# Editing an antibody Fv against a KTSC domain-containing protein

The target is a KTSC domain-containing protein: MMKLSPVISKKLVAVGYNPFSMILRIQLKNGMYDFFNVPESVYTGLLNAHSKSYYHNTYIKNSYRYTKI

The starting Fv, numbered sequentially along each chain: VH: QVQLVQSGAEVKKPGASVKVSCKAFGYTSTNVVIHWVRQAPGQGLEWVGWILLQSGNTNYAQKFQGRVTMTRDTSISTAYMELSRLRSDDTAVYYCARYDPAKGAFDIWGQGTMVTVSS VL: DIQMTQSPSSVSASVGDRVTIACRASESISNLLNWYQQRPGKAPQLLIYAATKLQSGVPSRFSGSGSGTDFTLTINSLQPEDFATYYCQQLYDDPTTFGGGTKLEIK

Predicted starting complex, target first:
């Protein structure tokens, strides 16, 4: 089970990453999503971003295959 | 350091299109968001849209939907903005700027490209 | 979209003066507020990010304050090179939006 860490954000509630599967899991206020084949640098970029909602919209949302879980 | 260099000034007639380029120099990755911002003479800054160079994903201001197209060529680290069906109120300086996600700000700007639309 | 309201639209001041410029957001943007300086004929340059943090190379006479909806840019001991237009910007949400600008003129 992937562990999610809470974040402070307009749209994101929590994030988690598994470096072996390269799955980024994002809990949004409207649902939970798995993003596939995400480089670890993108995950660390999300953690270090000043606006996590903006980073998600620009670097993640339409850049990686995903499924709502 | 990273530098953004834009193409030269353009003079166009109403109804034409213009394509402005923004080339990145220095140590950059292709996982970079480039914003486009314009400024009419004597006016403030107006956001046009952004492009993520790696994917080509874009988001445009509603005002420009249907008239603006942003593209890129990652092999030469260049972003493009094309504005079609030009009219006189499109006369402006068009800037590209790099989004820095750690700062949450536009830390590097191109020098601007003057686009003049006149009959 | 988040609207940014700057005041005043212009200010006339003398070298050595203290100048304060206000920026108000239509909703809370936490501290995700940037200030840009634009000198005549030049591109904007990042001055302050995260409401209070000075960009590299920015003189310490510049300071930013505020959080939530109300933000202030302060210039202590105004210098000749500070005559410019100043813009606030939120990057809390997409799309980003700018304030209308404040033109700082020499008295």
């Amino acid at each position: 089970m992937m562990k999610l860490s809470p974040v402070i954000s307009k749209k994101l509630v929590a994030v988690g990453y598994n470096p072996f599967s390269m799955i980024l899991r994002i809990q949004l206020k409207n649902g939970m999503y798995d993003f596939f084949n995400v480089p670890e640098s993108v995950y660390t970029g999300l953690l270090n971003a000043h606006s996590k909602s903006y980073y998600h919209n620009t670097y993640i949302k339409n850049s990686y295959r995903y499924t709502k879980i | 350091q990273v530098q953004l260099v834009q193409s030269g000034a353009e003079v166009k007639k109403p109804g034409a299109s213009v394509k402005v380029s923004c080339k990145a120099f220095g140590y950059t990755s292709t996982n970079v968001v480039i914003h486009w911002v314009r400024q009419a003479p004597g006016q403030g800054l107006e956001w046009v849209g952004w492009i993520l160079l790696q994917s080509g994903n874009t988001n445009y201001a509603q005002k420009f939907q249907g008239r603006v197209t942003m593209t890129r060529d990652t092999s030469i680290s260049t972003a493009y903005m094309e504005l079609s069906r030009l009219r006189s109120d499109d006369t402006a300086v068009y800037y590209c700027a790099r989004y820095d996600p750690a700062k949450g700000a536009f830390d590097i700007w191109g020098q601007g490209t003057m686009v003049t639309v006149s009959s | 979209d988040i609207q940014m309201t700057q005041s005043p639209s212009s200010v006339s001041a003398s070298v050595g003066d203290r100048v304060t410029i206000a920026c108000r957001a239509s909703e809370s943007i936490s501290n995700l507020l940037n200030w840009y300086q634009q000198r005549p004929g030049k591109a904007p340059q990042l001055l302050i990010y995260a409401a209070t943090k000075l960009q590299s190379g920015v003189p310490s006479r510049f300071s930013g304050s505020g959080s939530g909806t109300d933000f202030t840019l302060t210039i202590n001991s105004l210098q000749p090179e500070d005559f410019a237009t100043y813009y606030c910007q939120q990057l809390y949400d997409d799309p980003t939006t700018f304030g209308g600008g404040t033109k700082l003129e020499i008295k």

All structures and binding changes here are computed predictions, not laboratory measurements.

## Design 1: heavy Q54R and S55N

Heavy Q54R with S55N is predicted to be favorable for binding, and this design becomes the current lead. In CDR-H2, Q54 has no steady contact and S55 only grazes target S63. After the edits, heavy R54 hydrogen-bonds to target Y64 and the Y59 backbone, and heavy N55 to target S63.

Elsewhere, light D94 gains a hydrogen bond to target N57, while heavy H35, light E27 and light Y92 lose polar contacts. The longer side chains may reach their partners more easily, but this design cannot separate their effects.

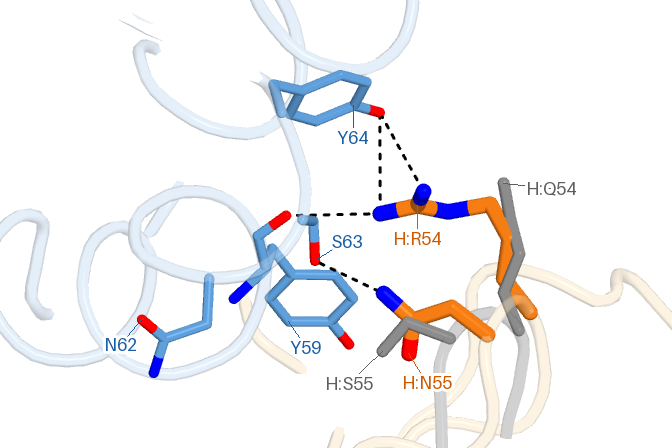
Heavy Q54R and S55N, with old side chains in gray and new ones in orange, beside target Y59, N62, S63 and Y64 in blue. The close-ups each come from a single predicted structure, whose polar contacts are dashed; a bond that most other predictions lack is treated as absent in the text.

## Design 2: heavy W50T and light N31T

With heavy W50T and light N31T, predicted affinity is far lower than the current lead's. In the lead, heavy W50 in CDR-H2 rests against target T58, and light N31 in CDR-L1 hydrogen-bonds to target H50. The variant cannot be placed reliably on the target, so its contacts are unknown. Both edits are dropped.

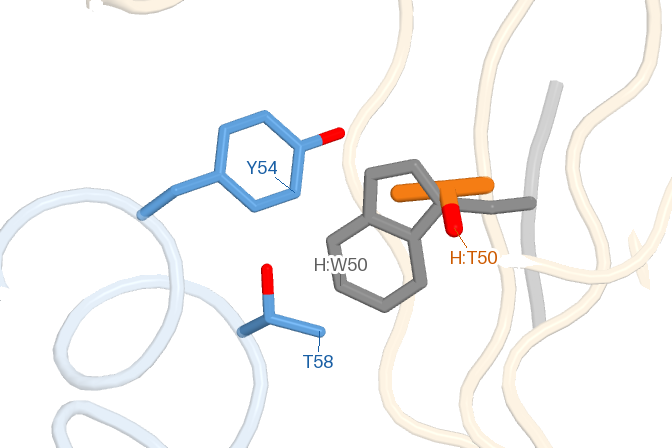
Heavy W50T with target Y54 and T58.

## Design 3: heavy R54G

After heavy R54G, modelled affinity is roughly maintained, and the current lead keeps R54. Glycine gives up the hydrogen bonds to target Y59 and Y64, while light E27 regains a salt bridge to target K10 and light Y92 a backbone hydrogen bond to target S51. Arginine seems dispensable, which hints that heavy N55 matters more in design 1.

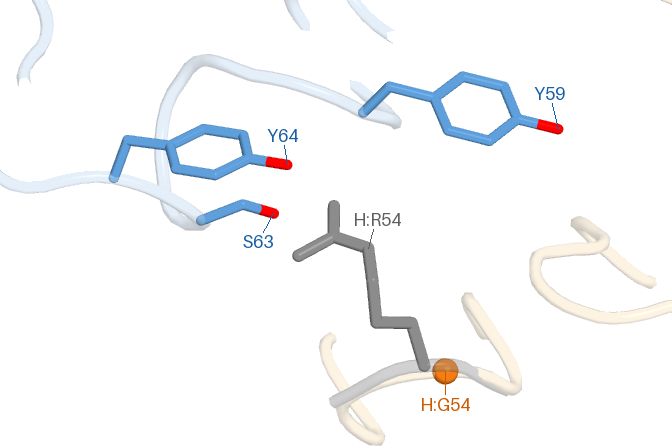
Heavy R54G with target Y59, S63 and Y64.

## Design 4: light L32F

The binding prediction for light L32F is a large gain, and the edit joins the current lead. Leucine and phenylalanine at this CDR-L1 position both lie against target H50 and S51. Since the partners are unchanged, the gain probably comes from fit: a flat aromatic ring can offer histidine a broader surface than branched leucine does.

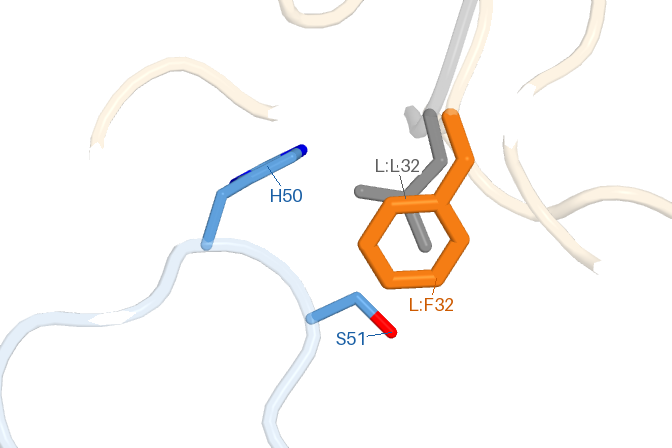
Light L32F with target H50 and S51.

## Design 5: heavy N55S and N57V

Heavy N55S with N57V is predicted to destabilize the complex, so neither is kept. Serine at heavy 55 still hydrogen-bonds to target S63. Heavy N57, also in CDR-H2, bonds to target S63 and the N62 backbone, whereas valine merely leans on N62. Valine's nonpolar side chain is a plausible cause, though the edit is not tested alone.

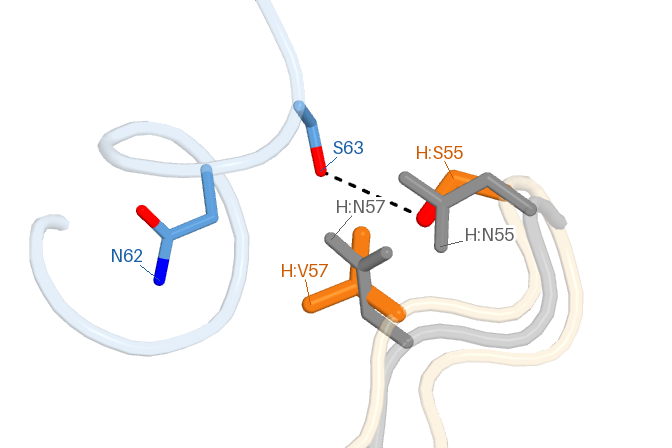
Heavy N57V and N55S with target N62 and S63.

## Design 6: light Y92S

In the model, light Y92S appears to leave the antibody better at binding, and it is carried into the current lead. The CDR-L3 tyrosine lies against target K10, while serine only brushes target Y54. The contacts do not explain the gain.

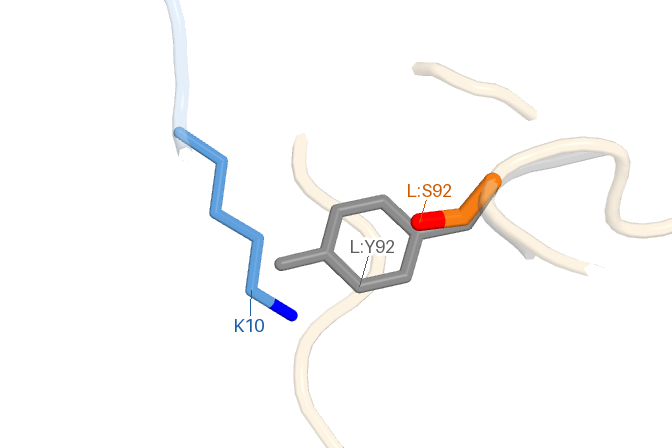
Light Y92S with target K10.

## Design 7: heavy P101R

Heavy P101R is computed to be strongly unfavorable and is set aside. This CDR-H3 proline sits against target Y55 and Y59, and its backbone hydrogen-bonds to that of target H50. Arginine preserves the bond and the Y55 contact but loses Y59. A compact ring probably suits these tyrosines better than a long, charged chain. Salt bridges gained from light E27 and D93 to target K10 and K11 do not compensate.

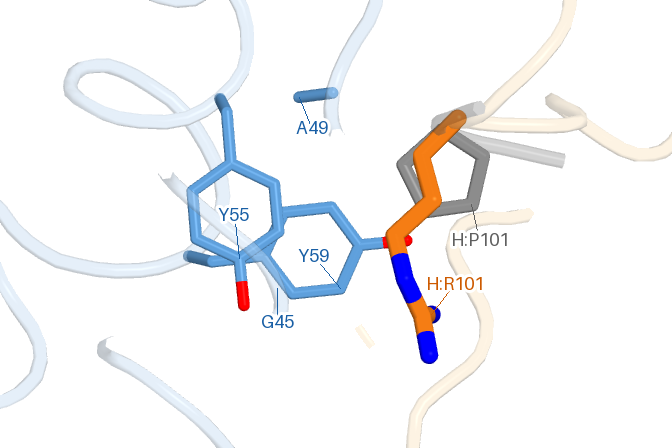
Heavy P101R with target G45, A49, Y55 and Y59.

## Design 8: heavy Y99M

The heavy Y99M variant has lower predicted affinity than the current lead, which stands. In CDR-H3, Y99 spans target Y54 and Y59, but methionine reaches only Y54. Target Y54 also trades its contacts with light D94 for ones with heavy H35. A flexible chain seems a poor substitute for the broad ring.

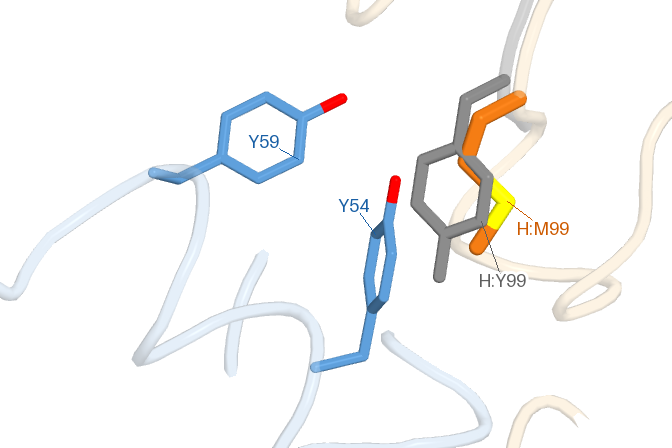
Heavy Y99M with target Y54 and Y59.

## Design 9: heavy Y99L

With heavy Y99L, expected affinity worsens sharply, so tyrosine stays. Leucine likewise holds target Y54 and lets go of Y59, and the hydrogen bond to target Y54 again passes from light D94 to heavy H35. Hydrophobicity alone appears insufficient here, although the contacts do not show why leucine fares worse than methionine.

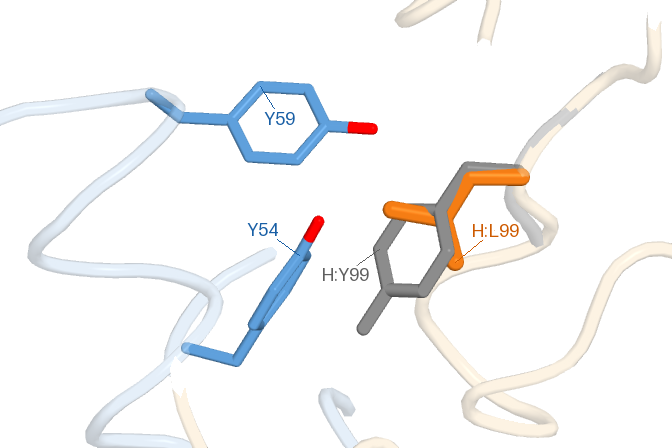
Heavy Y99L with target Y54 and Y59.

## Design 10: light F32H

The computed binding call for light F32H is essentially no change, and the current lead retains F32. Histidine still covers target H50 and S51 and adds a hydrogen bond to H50, while light A50 loses touch with that residue. The flat ring may matter more than its polarity.

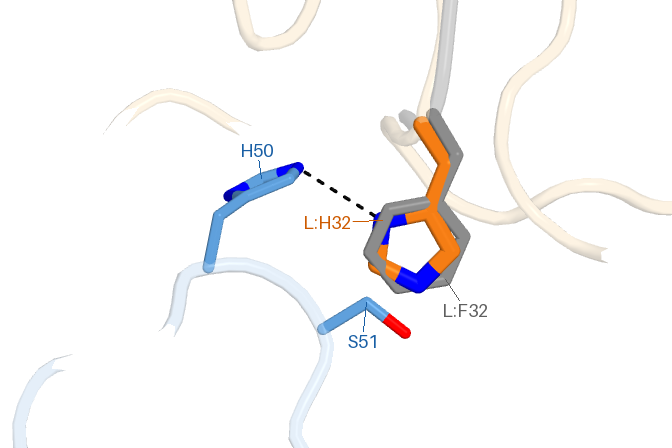
Light F32H with target H50 and S51.

## Design 11: heavy N31I and N55S

Together, heavy N31I and N55S destabilize the modelled complex and are not carried forward. In CDR-H1, isoleucine keeps asparagine's contact with target Y59 and adds target V42. However, heavy S55 now only skims target S63, and heavy R54 loses its hydrogen bond to target Y64. The polar losses may outweigh the added packing, but either edit could be responsible.

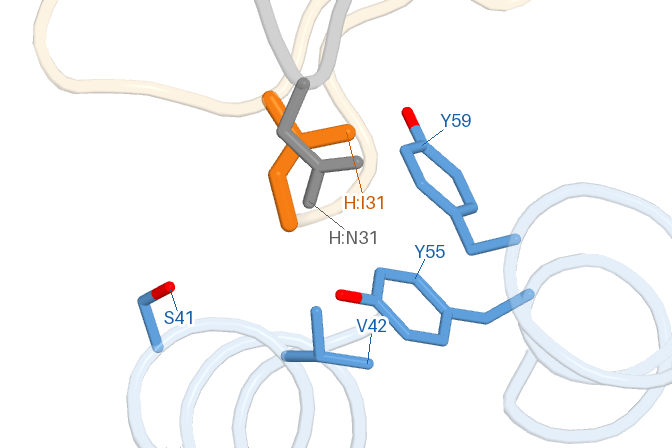
Heavy N31I with target S41, V42, Y55 and Y59.

## Design 12: heavy A102T

Heavy A102T appears to leave the antibody no better or worse at binding in the model, so the current lead is unchanged. Both residues make only glancing contact with target N48, A49 and H50. This CDR-H3 position seems peripheral enough to accept a slightly larger side chain without benefiting from it.

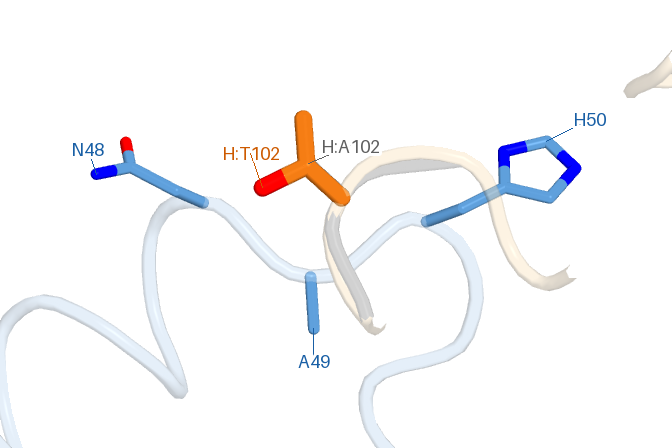
Heavy A102T with target N48, A49 and H50.

## Design 13: heavy W50V

Heavy W50V is predicted to be highly unfavorable and is dropped. Without the tryptophan against target T58, the model again finds no dependable arrangement of the complex. The large indole probably fills space that a small branched residue cannot, suggesting that its removal could also account for design 2.

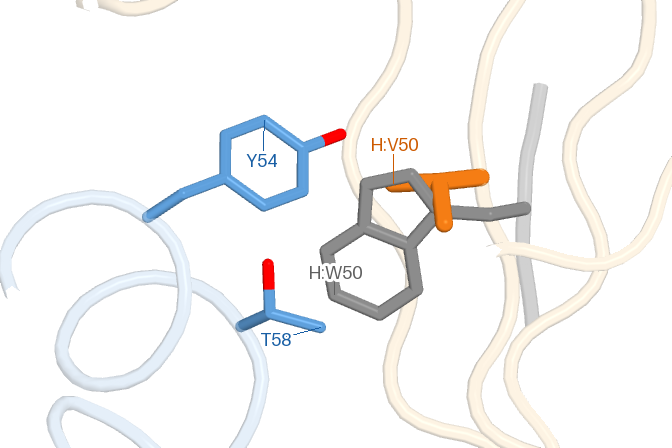
Heavy W50V with target Y54 and T58.

## Design 14: heavy Y99F and P101D

For heavy Y99F with P101D, computed affinity falls far below that of the current lead, and the pair is rejected. Phenylalanine still meets target Y54 and Y59, and aspartate keeps proline's contacts with target H50, Y55 and Y59. Heavy V33 even gains contact with target T58, so lost contacts cannot explain the result. One possibility is the cost of shielding a charged carboxylate from water among the tyrosines.

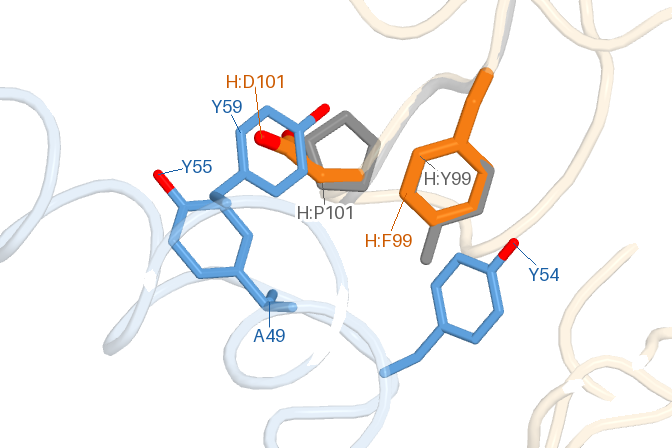
Heavy P101D and Y99F with target A49, Y54, Y55 and Y59.

## Design 15: light F32Y

Light F32Y roughly maintains predicted affinity, and F32 remains in the current lead. Tyrosine lies against target H50 and S51 just as phenylalanine does, with no evident benefit from its hydroxyl. Together with histidine, it supports a general preference for an aromatic ring here.

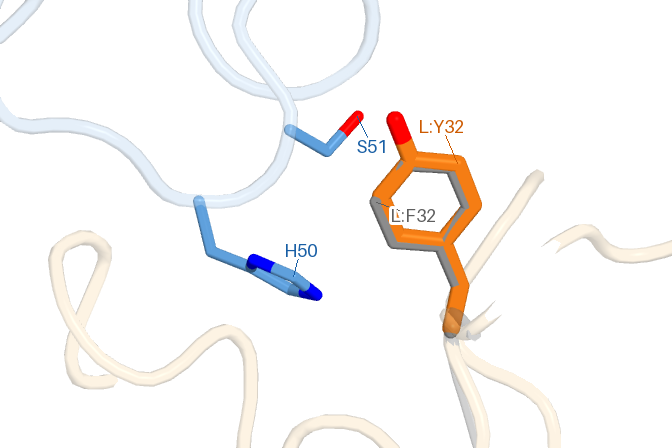
Light F32Y with target H50 and S51.

## Design 16: heavy L53M and Y99F

The binding prediction for heavy L53M with Y99F is no appreciable change, and neither is adopted. Heavy 53 in CDR-H2 has no lasting target contact before or after, and heavy F99 preserves the packing against target Y54 and Y59. The hydroxyl at heavy 99 thus looks optional, which points to P101D as the likelier problem in design 14.

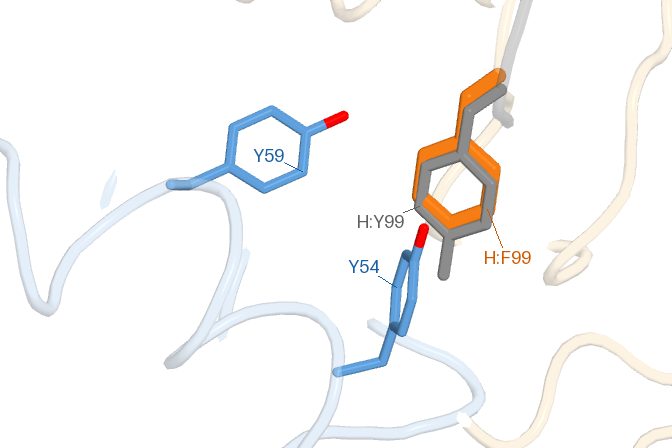
Heavy Y99F with target Y54 and Y59.

## Design 17: heavy N57V and light S92Y

Heavy N57V with light S92Y is expected to destabilize the complex greatly, so the current lead stands. Valine again replaces the hydrogen bonds to target N62 and S63 with simple contact on N62, and light Y92 returns to target K10. The light edit undoes design 6, and the heavy edit also features in the loss in design 5, so both may contribute.

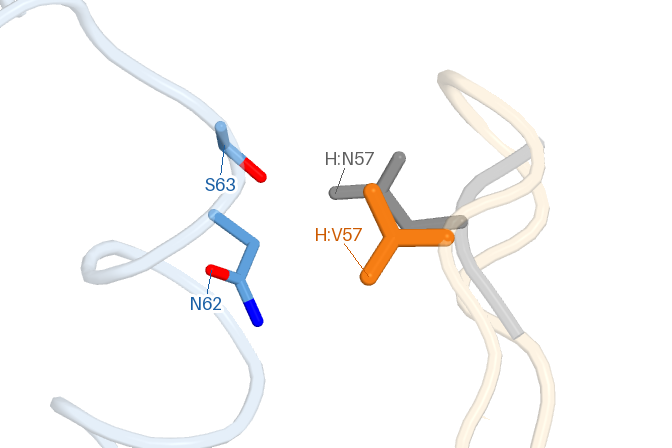
Heavy N57V with target N62 and S63.

## Design 18: heavy L52V

In the model, heavy L52V leaves the antibody much worse at binding, and it is not kept. The CDR-H2 leucine presses against target Y59, whereas valine loses that contact and only grazes target T58. Both are hydrophobic, so valine's shorter reach is the likely cause.

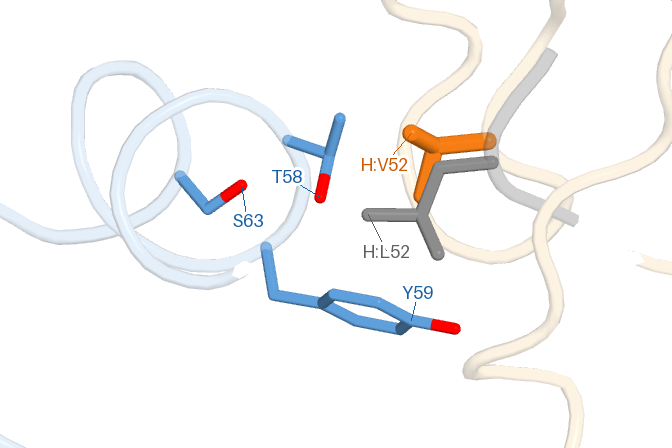
Heavy L52V with target T58, Y59 and S63.

## Heavy Q54R and S55N with light L32F and Y92S

Design 6 is the best overall. It carries these four edits, has a confidently modelled interface, and is predicted to bind far better than the starting Fv.

Its sequence: VH: QVQLVQSGAEVKKPGASVKVSCKAFGYTSTNVVIHWVRQAPGQGLEWVGWILLRNGNTNYAQKFQGRVTMTRDTSISTAYMELSRLRSDDTAVYYCARYDPAKGAFDIWGQGTMVTVSS VL: DIQMTQSPSSVSASVGDRVTIACRASESISNFLNWYQQRPGKAPQLLIYAATKLQSGVPSRFSGSGSGTDFTLTINSLQPEDFATYYCQQLSDDPTTFGGGTKLEIK

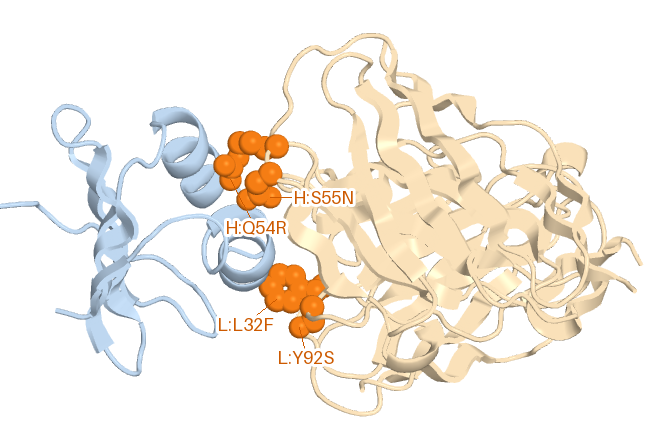
The whole final complex, with the target in pale blue, the antibody in pale orange and side chains that differ from the start as orange spheres.

## What this target wants from a binder

The predictions favor close packing on target Y54, Y55, T58 and Y59. That calls for a bulky tryptophan at heavy 50, leucine's reach at heavy 52, tyrosine or phenylalanine at heavy 99, and proline at heavy 101. Target H50 and S51 favor an aromatic ring at light 32, and serine is preferred to tyrosine at light 92. The target loop at N62 and S63 appears to suit hydrogen-bonding asparagines at heavy 55 and 57, though that evidence comes from paired edits.

Heavy 53, 54 and 102 tolerate the changes tried. The predictions argue against shrinking heavy 50 or 52, removing the ring at heavy 99, or replacing heavy P101 with a charged residue.